Client: The target is Protein LURP-one-related 7 from Arabidopsis thaliana: MADSETPYHPDPEDLRRIPVDLFASKKLPGLSSGDLGFADSSEHLVFILRKSSSSLKSLLDSSGVPLFSISRLHNGVWELHKGDVEKRKDLVLTVKRTSKRFSKTESEVSFAGESSENLVIKGVPFQKSCTIYSQDSIVAQTSLMYKLRQIYVGRSKFRLTIFPGSIDHSLVVAMVAIFLQG

The starting nanobody, numbered sequentially rather than by an antibody scheme, is: ELQLVESGGGLVQAGGSLTVSCAASGFTFDEYAMGWSRQAPGKERELVAGITSGDSTYYADTVKGRFTISRDNAKNTLYLQMNSLKPEDTAMYYCAAESWDIYYSEFDYWGQGTQVTVSG

Backbone model:
Amino acid sequence: MADSETPYHPDPEDLRRIPVDLFASKKLPGLSSGDLGFADSSEHLVFILRKSSSSLKSLLDSSGVPLFSISRLHNGVWELHKGDVEKRKDLVLTVKRTSKRFSKTESEVSFAGESSENLVIKGVPFQKSCTIYSQDSIVAQTSLMYKLRQIYVGRSKFRLTIFPGSIDHSLVVAMVAIFLQG
Amino acid sequence: ELQLVESGGGLVQAGGSLTVSCAASGFTFDEYAMGWSRQAPGKERELVAGITSGDSTYYADTVKGRFTISRDNAKNTLYLQMNSLKPEDTAMYYCAAESWDIYYSEFDYWGQGTQVTVSG
């Protein structure tokens, strides 16, 4: 990656590498009509979010290969599964709203399998405000773009900053997509 | 074809209450984020209240505590209950809808508006 040319060192100190920004937009080079794209600062697609219904979405890589399916259960809990929406396989995580006071919302992310650590998401979904916490550490955060930076992506967009850590960026994008839907 | 039709506007005394409604058709109502914006003469349009498909809400500071947004998915209708109305609430009120509710500021569809006038 041209924007992250820091040396790779697979040890705990790599958590100090610089954050990665992704920019969400409905209009990006290479993005099909109706999709929502997440692009790098050069407007190259990294992830594509495709809607099948309000309760069923796909997260795809830049080549359109399905990574995850996102589904909402009747009880309001969201599930993330590996694979295509039609061939859902392993459950990866669930997201459940745990608090809603006025505009502020909190949700809890539970990973499938043997993991005991949950993440907490806090924010104001309608304002595209979202911060993902691992205990007291910030995993990722959305922010509004200033007008000067809006020339990258055209219309009003939000930026997703993913801080260095062990959590896969595709999982972070999926969690944000779930939380901002309410 | 997607359509949004506002109704319920009118003249009301300061301190009074009014409910405006927006009838929606031509789309799967519960899959959209929706909102109310208002525009007073000579001013820019202002987002007043919003609601996601998951029923998370937003209110501008100028109306927080006085206005309530809600929707009835069975009737495809969006509501704005306005209480403790002030003369500065006088404006044309527009219903709006957005197909991607993770996109806060860009409503794709707008109604024609309904006038609310608050006399002191």
């Amino acid at each position: 990656m041209a924007d992250s040319e820091t040396p790779y060192h697979p040890d705990p100190e790599d958590l100090r590498r610089i954050p990665v920004d992704l920019f969400a937009s409905k209009k990006l080079p290479g993005l099909s009509s109706g999709d929502l794209g997440f692009a790098d600062s050069s407007e190259h697609l990294v992830f594509i979010l495709r809607k099948s219904s309000s309760s069923l979405k796909s997260l795809l890589d830049s080549s359109g290969v399905p990574l995850f399916s996102i589904s909402r259960l009747h009880n309001g809990v969201w599930e993330l599964h590996k694979g295509d929406v039609e061939k859902r396989k392993d459950l990866v995580l669930t997201v459940k709203r745990t608090s809603k006071r006025f505009s502020k919302t909190e949700s809890e992310v539970s990973f499938a399998g043997e993991s005991s650590e949950n993440l907490v998401i806090k924010g104001v979904p309608f304002q595209k405000s979202c911060t993902i916490y691992s205990q007291d550490s910030i995993v990722a955060q959305t922010s509004l773009m200033y007008k000067l930076r809006q020339i990258y992506v055209g219309r009003s967009k939000f930026r997703l900053t993913i801080f260095p850590g062990s959590i896969d960026h595709s999982l972070v994008v999926a969690m944000v997509a779930i939380f901002l839907q309410g | 074809e997607l359509q949004l039709v506002e109704s319920g506007g009118g003249l009301v005394q300061a301190g009074g209450s009014l409910t405006v409604s927006c009838a929606a058709s031509g789309f799967t109502f519960d899959e959209y984020a929706m909102g109310w914006s208002r525009q007073a003469p000579g001013k820019e349009r202002e987002l007043v209240a919003g609601i996601t498909s998951g029923d998370s809400t937003y209110y501008a500071d100028t109306v927080k505590g006085r206005f309530t947004i809600s929707r009835d998915n069975a009737k495809n209708t969006l509501y704005l209950q306005m209480n403790s109305l002030k003369p500065e609430d006088t404006a044309m009120y527009y219903c709006a809808a957005e197909s991607w509710d993770i996109y806060y500021s860009e409503f794709d569809y707008w109604g024609q508006g309904t006038q609310v006038t608050v006399s002191g």

Consultant: All structures and binding outcomes here are computed predictions, not measurements.

Client: The first step changes the binder's E to Q at position 31 and F to L at position 107. What happens?

Consultant: Predicted binding is about the same. The starting design has no reliable placement on the target, and removing a CDR1 charge and a CDR3 ring does not give it one. Neither mutation is kept.

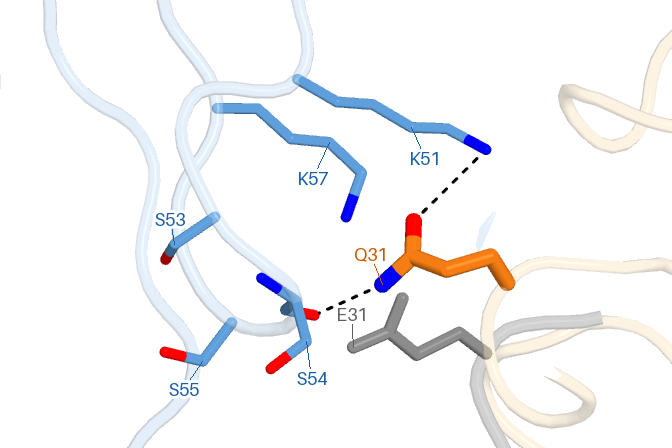
E to Q at position 31, with the old side chain gray, the new one orange, and target residues including K51, S54 and K57 blue. Throughout, dashed lines are the polar contacts of just the one model drawn; the description keeps to bonds found in a majority of the models.

Client: What about I to L at position 102 with F to W at position 107?

Consultant: Expected binding hardly changes. The binder still settles nowhere in particular, so there are no contacts to interpret, and the starting design stays.

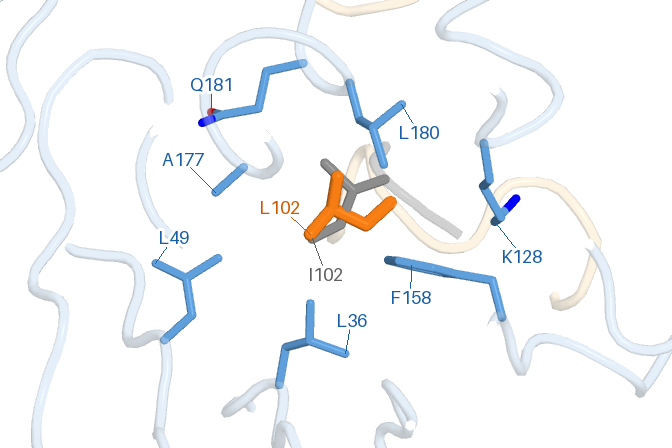
I to L at position 102, with target L36, F158 and L180.

Client: And S to G at position 105 with F to W at position 107?

Consultant: Predicted binding is stronger, making this the best design so far. A defined placement appears, with binder W107 against target F126 and binder G105 grazing target K128. Glycine may let CDR3 bend so that the larger ring can reach its partner. The tryptophan brings no gain in the previous pairing, so I credit the two mutations together.

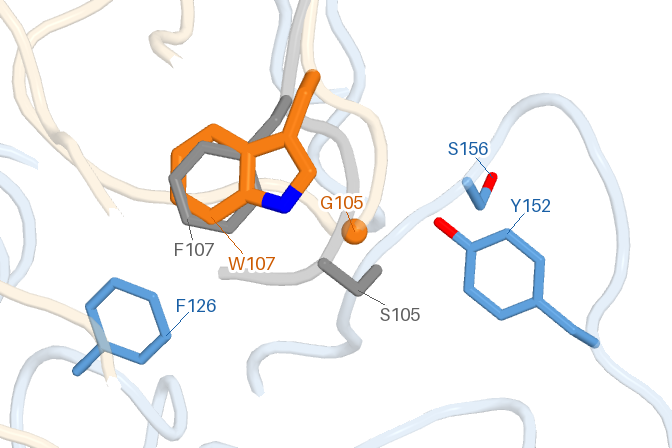
S to G at position 105 and F to W at position 107, with target F126, Y152 and S156.

Client: From there, G to V at position 105 and E to D at position 106?

Consultant: This is expected to be a weaker binder, and it is dropped. Binder E106 forms a salt bridge with target K157 beforehand; afterwards the whole placement is uncertain. Aspartate may be too short for that bridge, or branched valine may restrict the loop.

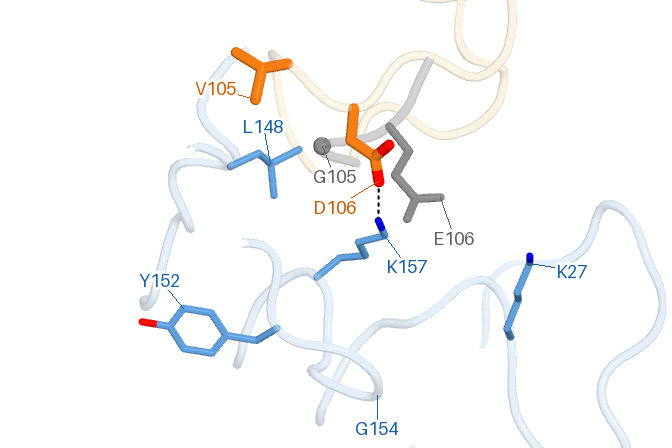
G to V at position 105 and E to D at position 106, with target Y152 and K157.

Client: How about Y to W at position 58, Y to F at position 104 and G to D at position 105?

Consultant: Predicted binding is weaker, so none is kept. In the best design so far, binder Y58 rests on target F126 and Q127, and binder Y104 on target K26, L36, K157 and F158. The variant has no dependable placement. As in the previous step, losing the glycine is a possible cause.

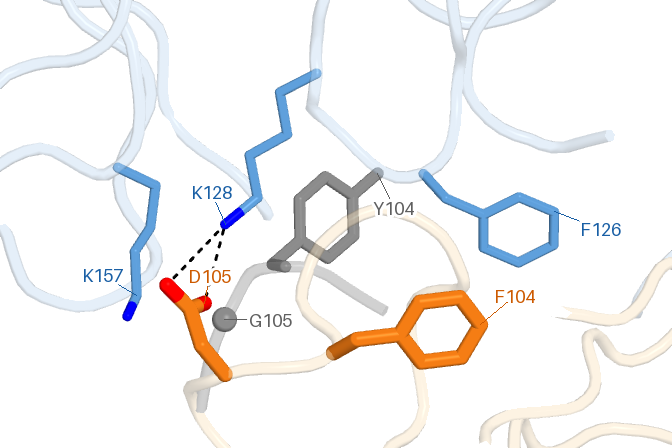
Y to F at position 104 and G to D at position 105, with the old binder overlaid on the new pose and target F126, K128 and K157.

Client: Suppose Y to W at position 58 and Y to F at position 104 come with S to T at position 56 instead.

Consultant: Predicted binding is level with the best design so far, which stays. Binder residue 56 trades contact with target P125 for hydrogen bonds to target R97 and G182, while other hydrogen bonds disappear. Binder W58 still meets target F126, and binder F104 target L36 and F158. Since the aromatic pair is tolerated here, binder D105 looks the likelier problem in the previous step.

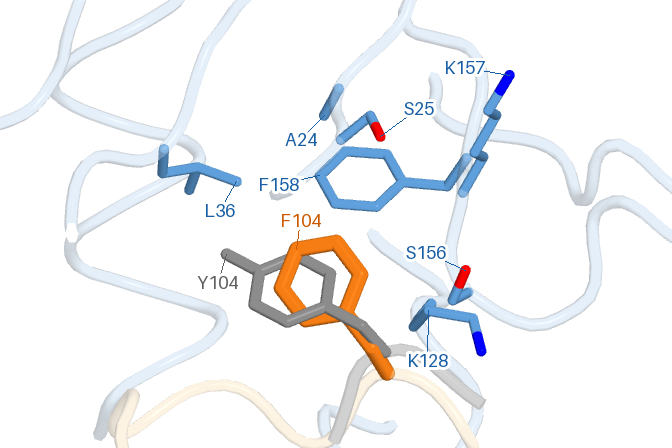
Y to F at position 104, with target L36, K128 and F158.

Client: And the same aromatic pair with S to E at position 53?

Consultant: Again, predicted binding is essentially unchanged, and nothing is kept. Binder E53 gains salt bridges to target K51 and K57, but binder W100 loses that K57, and binder F104 moves to target F126, Q127 and Y146. Gains and losses may cancel.

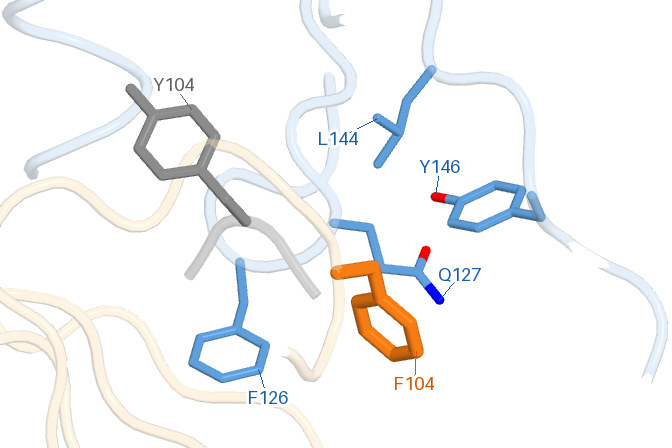
Y to F at position 104, with the old binder overlaid on the new pose and target F126, Q127 and Y146.

Client: What about Y to W at both positions 58 and 104?

Consultant: That is expected to be a stronger binder, and both carry forward. Binder W58 retains target F126 and Q127, while binder W104 keeps the tyrosine's partners and adds target A24, S25 and S156. Larger rings plausibly bury more surface, though their contributions cannot be separated.

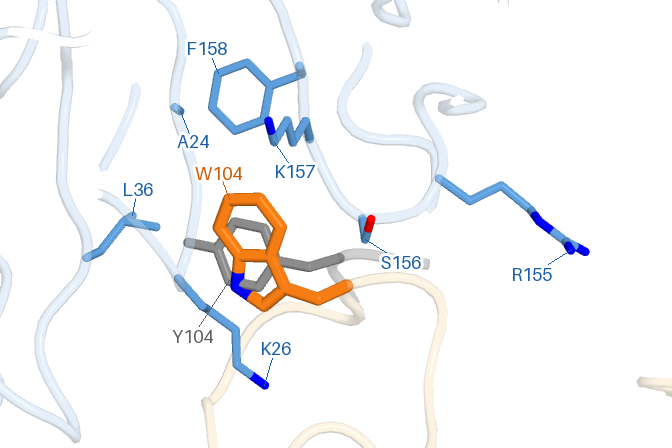
Y to W at position 104, with target A24, K26, L36 and F158.

Client: Next, T to I at position 52 alone?

Consultant: Predicted binding holds steady, and threonine stays. It touches target P125 and F126 and hydrogen bonds to the backbone of target Q181. Isoleucine lacks the hydroxyl but lies against target F126, Q181 and G182, and binder S53 picks up a bond to that backbone, perhaps compensating.

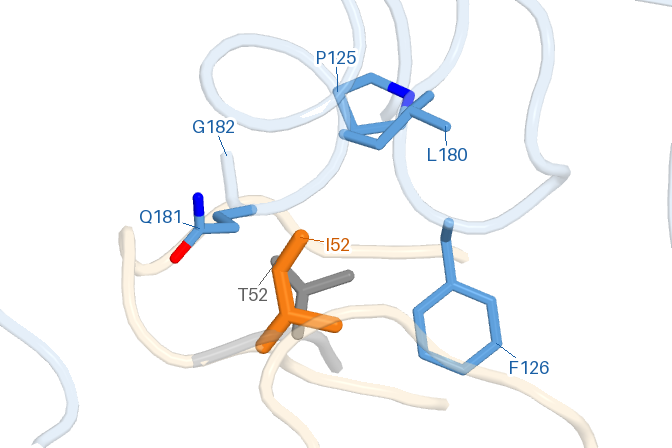
T to I at position 52, with target P125, F126 and Q181.

Client: What do S to T at position 99 and W to F at position 104 do?

Consultant: They make predicted binding stronger, and both are kept. Binder residue 99 goes from skimming target K26 and K51 to bonding with K51 through its backbone. Binder F104 covers less than tryptophan but retains target K26, L36 and F158. Ring size alone therefore seems a poor guide here.

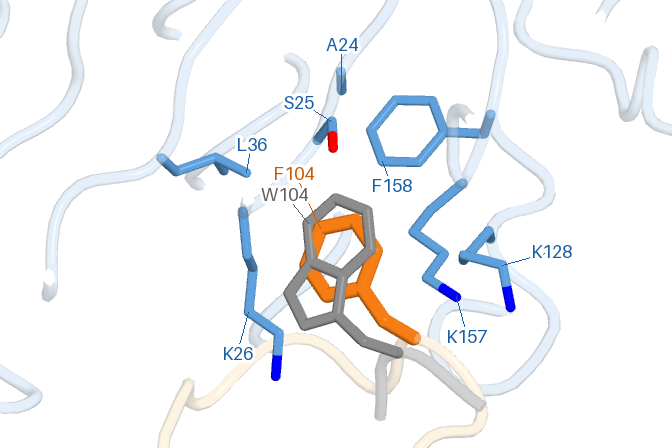
W to F at position 104, with target K26, L36 and F158.

Client: Then T to S at position 99 with Y to F at position 103?

Consultant: There is no real change in expected binding, so neither is adopted. Serine makes the same backbone bond to target K51, suggesting that threonine is not required for it. The binder shifts, and its residue 103 leaves target F126 for the patch around target L36 and F158.

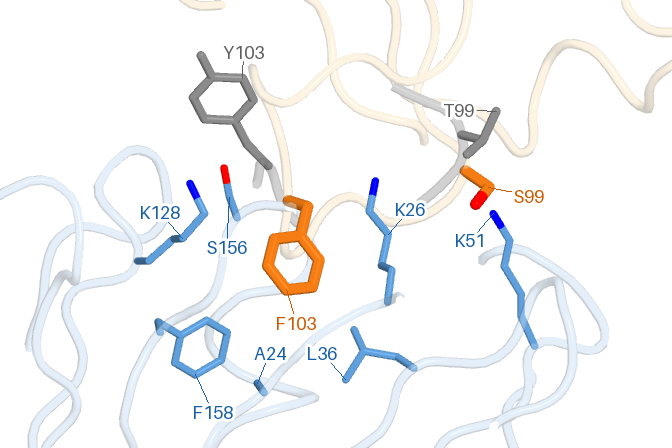
Y to F at position 103 and T to S at position 99, with target L36, K51 and F158.

Client: How about E to L at position 31, Y to D at position 103 and E to W at position 106?

Consultant: Predicted binding is far weaker, with no trustworthy placement, and all are discarded. Leucine cannot replace binder E31's salt bridge to target K51, nor can aspartate supply binder Y103's ring against target F126. Tryptophan adds bulk where binder E106 only brushes target K26. Any of these could contribute.

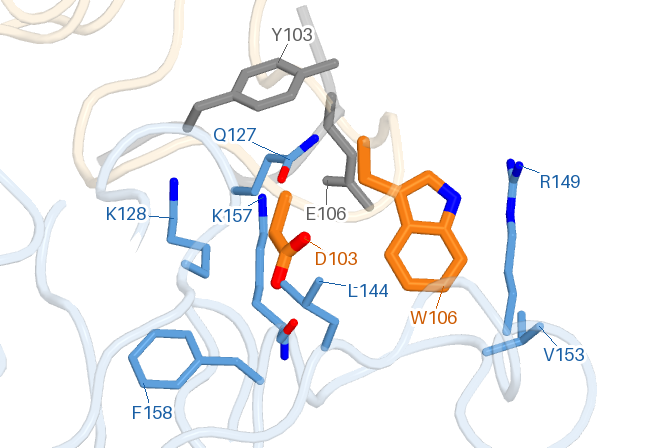
E to W at position 106 and Y to D at position 103, with target K128, R149 and K157.

Client: And D to N at position 30, S to L at position 53 and D to Y at position 108?

Consultant: A weaker binder is expected, so these go too. Binder L53 adds packing against target S54, W78 and Q181, but binder residue 30 swaps its bond to target S54 for contact with target K51, and binder L47 loses target F126. Position 108 stays marginal. Removing two acids near a lysine-rich surface may also cost attraction.

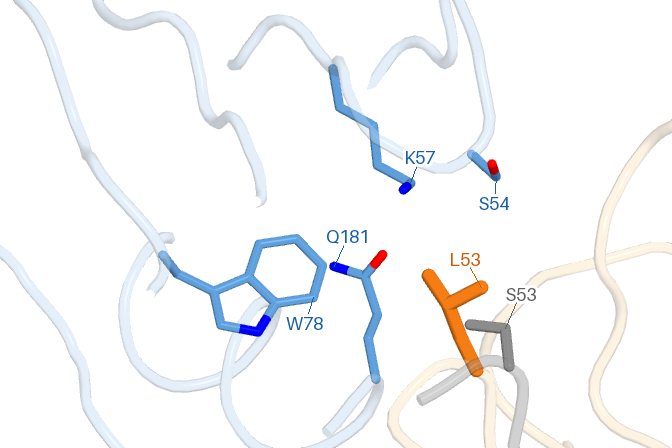
S to L at position 53, with target S54, W78 and Q181.

Client: What follows from A to K at position 97, T to S at position 99 and I to F at position 102?

Consultant: Far weaker predicted binding, and nothing is kept. Beforehand, binder I102 lies on target L180 and Q181, and binder A97 has no lasting contact; afterwards no placement is reliable. A long, charged lysine at the base of CDR3 might disturb the loop, but this step does not isolate it.

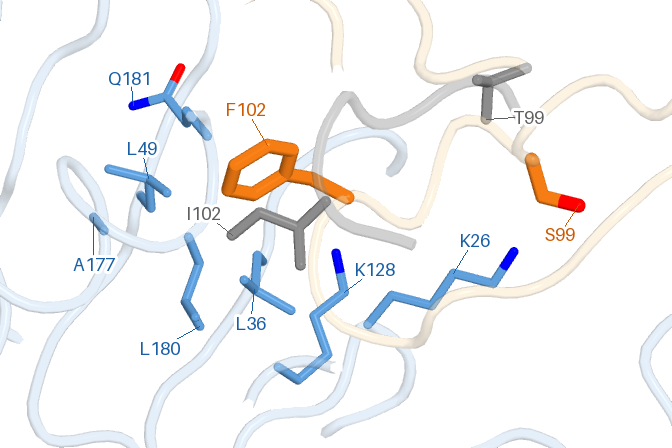
I to F at position 102 and T to S at position 99, with target K26, L36 and L180.

Client: What if T to S at position 99 and I to F at position 102 come with D to E at position 101?

Consultant: Predicted binding is stronger, giving a new best design so far. Binder F102 keeps target L180 and Q181 and also reaches target L36 and F158, plausibly filling a hydrophobic patch better. Binder E101 retains salt bridges to target K51 and K57 and adds packing, while binder S99 gains a hydrogen bond to target K26. This points to binder K97 as the previous step's likely problem.

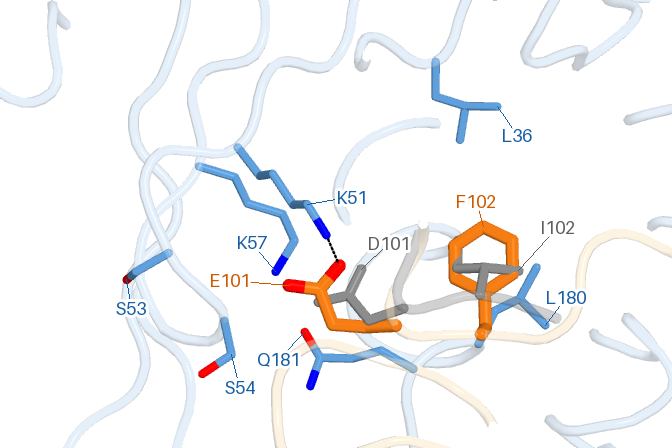
D to E at position 101 and I to F at position 102, with target L36, K51, K57 and L180.

Client: Now F to R at position 27 and E to D at position 101?

Consultant: This is expected to be a slightly stronger binder, and both carry forward. Binder D101 loses the bridge to target K51, keeps the one to target K57 and hydrogen bonds to target Q181. Neither residue at position 27 engages the target steadily. The contacts do not clearly explain the small gain.

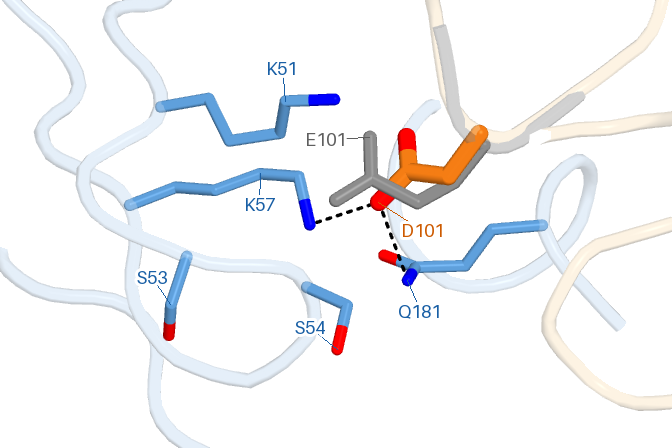
E to D at position 101, with target K51, K57 and Q181.

Client: What about D to S at position 30, D to G at position 55 and T to S at position 62?

Consultant: Binding is predicted to be weaker, so they are dropped. Local contacts do not explain it: binder residue 30 still grazes target S54, residue 55 keeps its backbone bond to target K100, and framework residue 62 has no stable contact. Losing two negative charges may again matter.

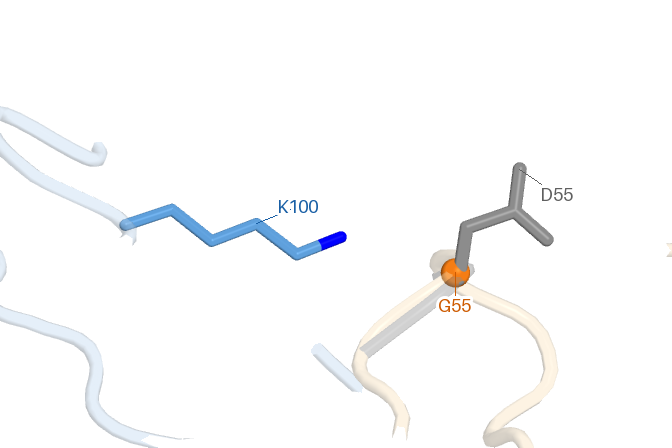
D to G at position 55, with target K100.

Client: And A to S at position 33 with T to S at position 62?

Consultant: Predicted binding stays much the same, and neither is kept. Neither position holds a target contact before or after, and contacts elsewhere are both gained and lost. The framework mutation appears tolerated.

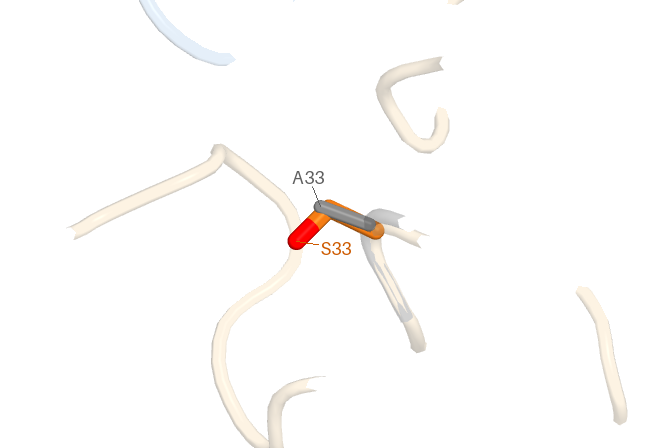
A to S at position 33, with no target residue near enough to draw.

Client: What about those two mutations plus R to S at position 27?

Consultant: That is expected to be a weaker binder, and it is set aside. Binder S33 just brushes target F126, and binder W100 loses target K57. Comparison with the previous step implicates position 27, although it has no steady target contact either way. An indirect effect on CDR1 shape is possible.

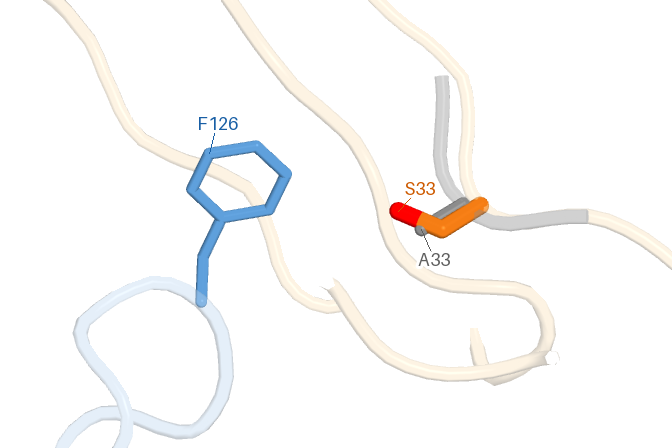
A to S at position 33, with target F126.

Client: Which design is best overall?

Consultant: The one from the step that introduces binder R27. Its interface is confidently modelled, and predicted binding is far stronger than at the start. It carries F to R at position 27, Y to W at position 58, I to F at position 102, Y to F at position 104, S to G at position 105 and F to W at position 107.

Its sequence is: ELQLVESGGGLVQAGGSLTVSCAASGRTFDEYAMGWSRQAPGKERELVAGITSGDSTWYADTVKGRFTISRDNAKNTLYLQMNSLKPEDTAMYYCAAESWDFYFGEWDYWGQGTQVTVSG

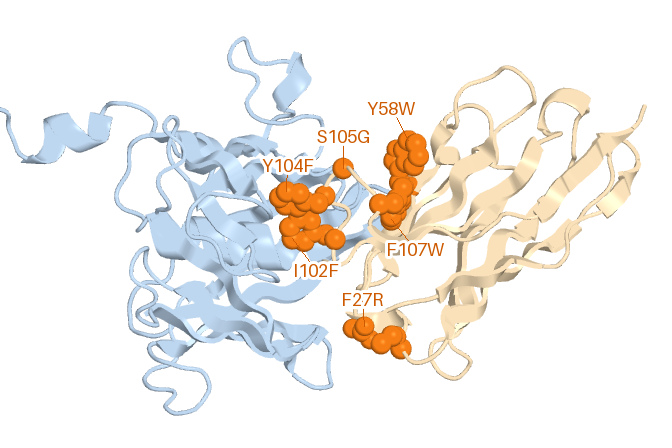
The whole final complex, with the target pale blue, the binder pale orange and side chains that differ from the start as orange spheres.

Client: So what does this target want from a binder?

Consultant: The predictions favor aromatic side chains on two patches. Binder W100, F102 and F104 gather around target L36, with both phenylalanines reaching target F158. Binder W58, Y103 and W107 surround target F126, assisted by binder L47 and T52.

They also favor acids facing the target's lysines: binder E98 and D108 pair with target K26, and either D or E at position 101 pairs with target K57. CDR2 adds hydrogen bonds to the backbone of target Q181. Glycine at position 105 and arginine at position 27 seem to help indirectly.

The predictions argue against valine or aspartate at position 105, lysine at 97, aspartate at 103, and removing several acids at once. Those warnings come from combined mutations, so each remains an inference.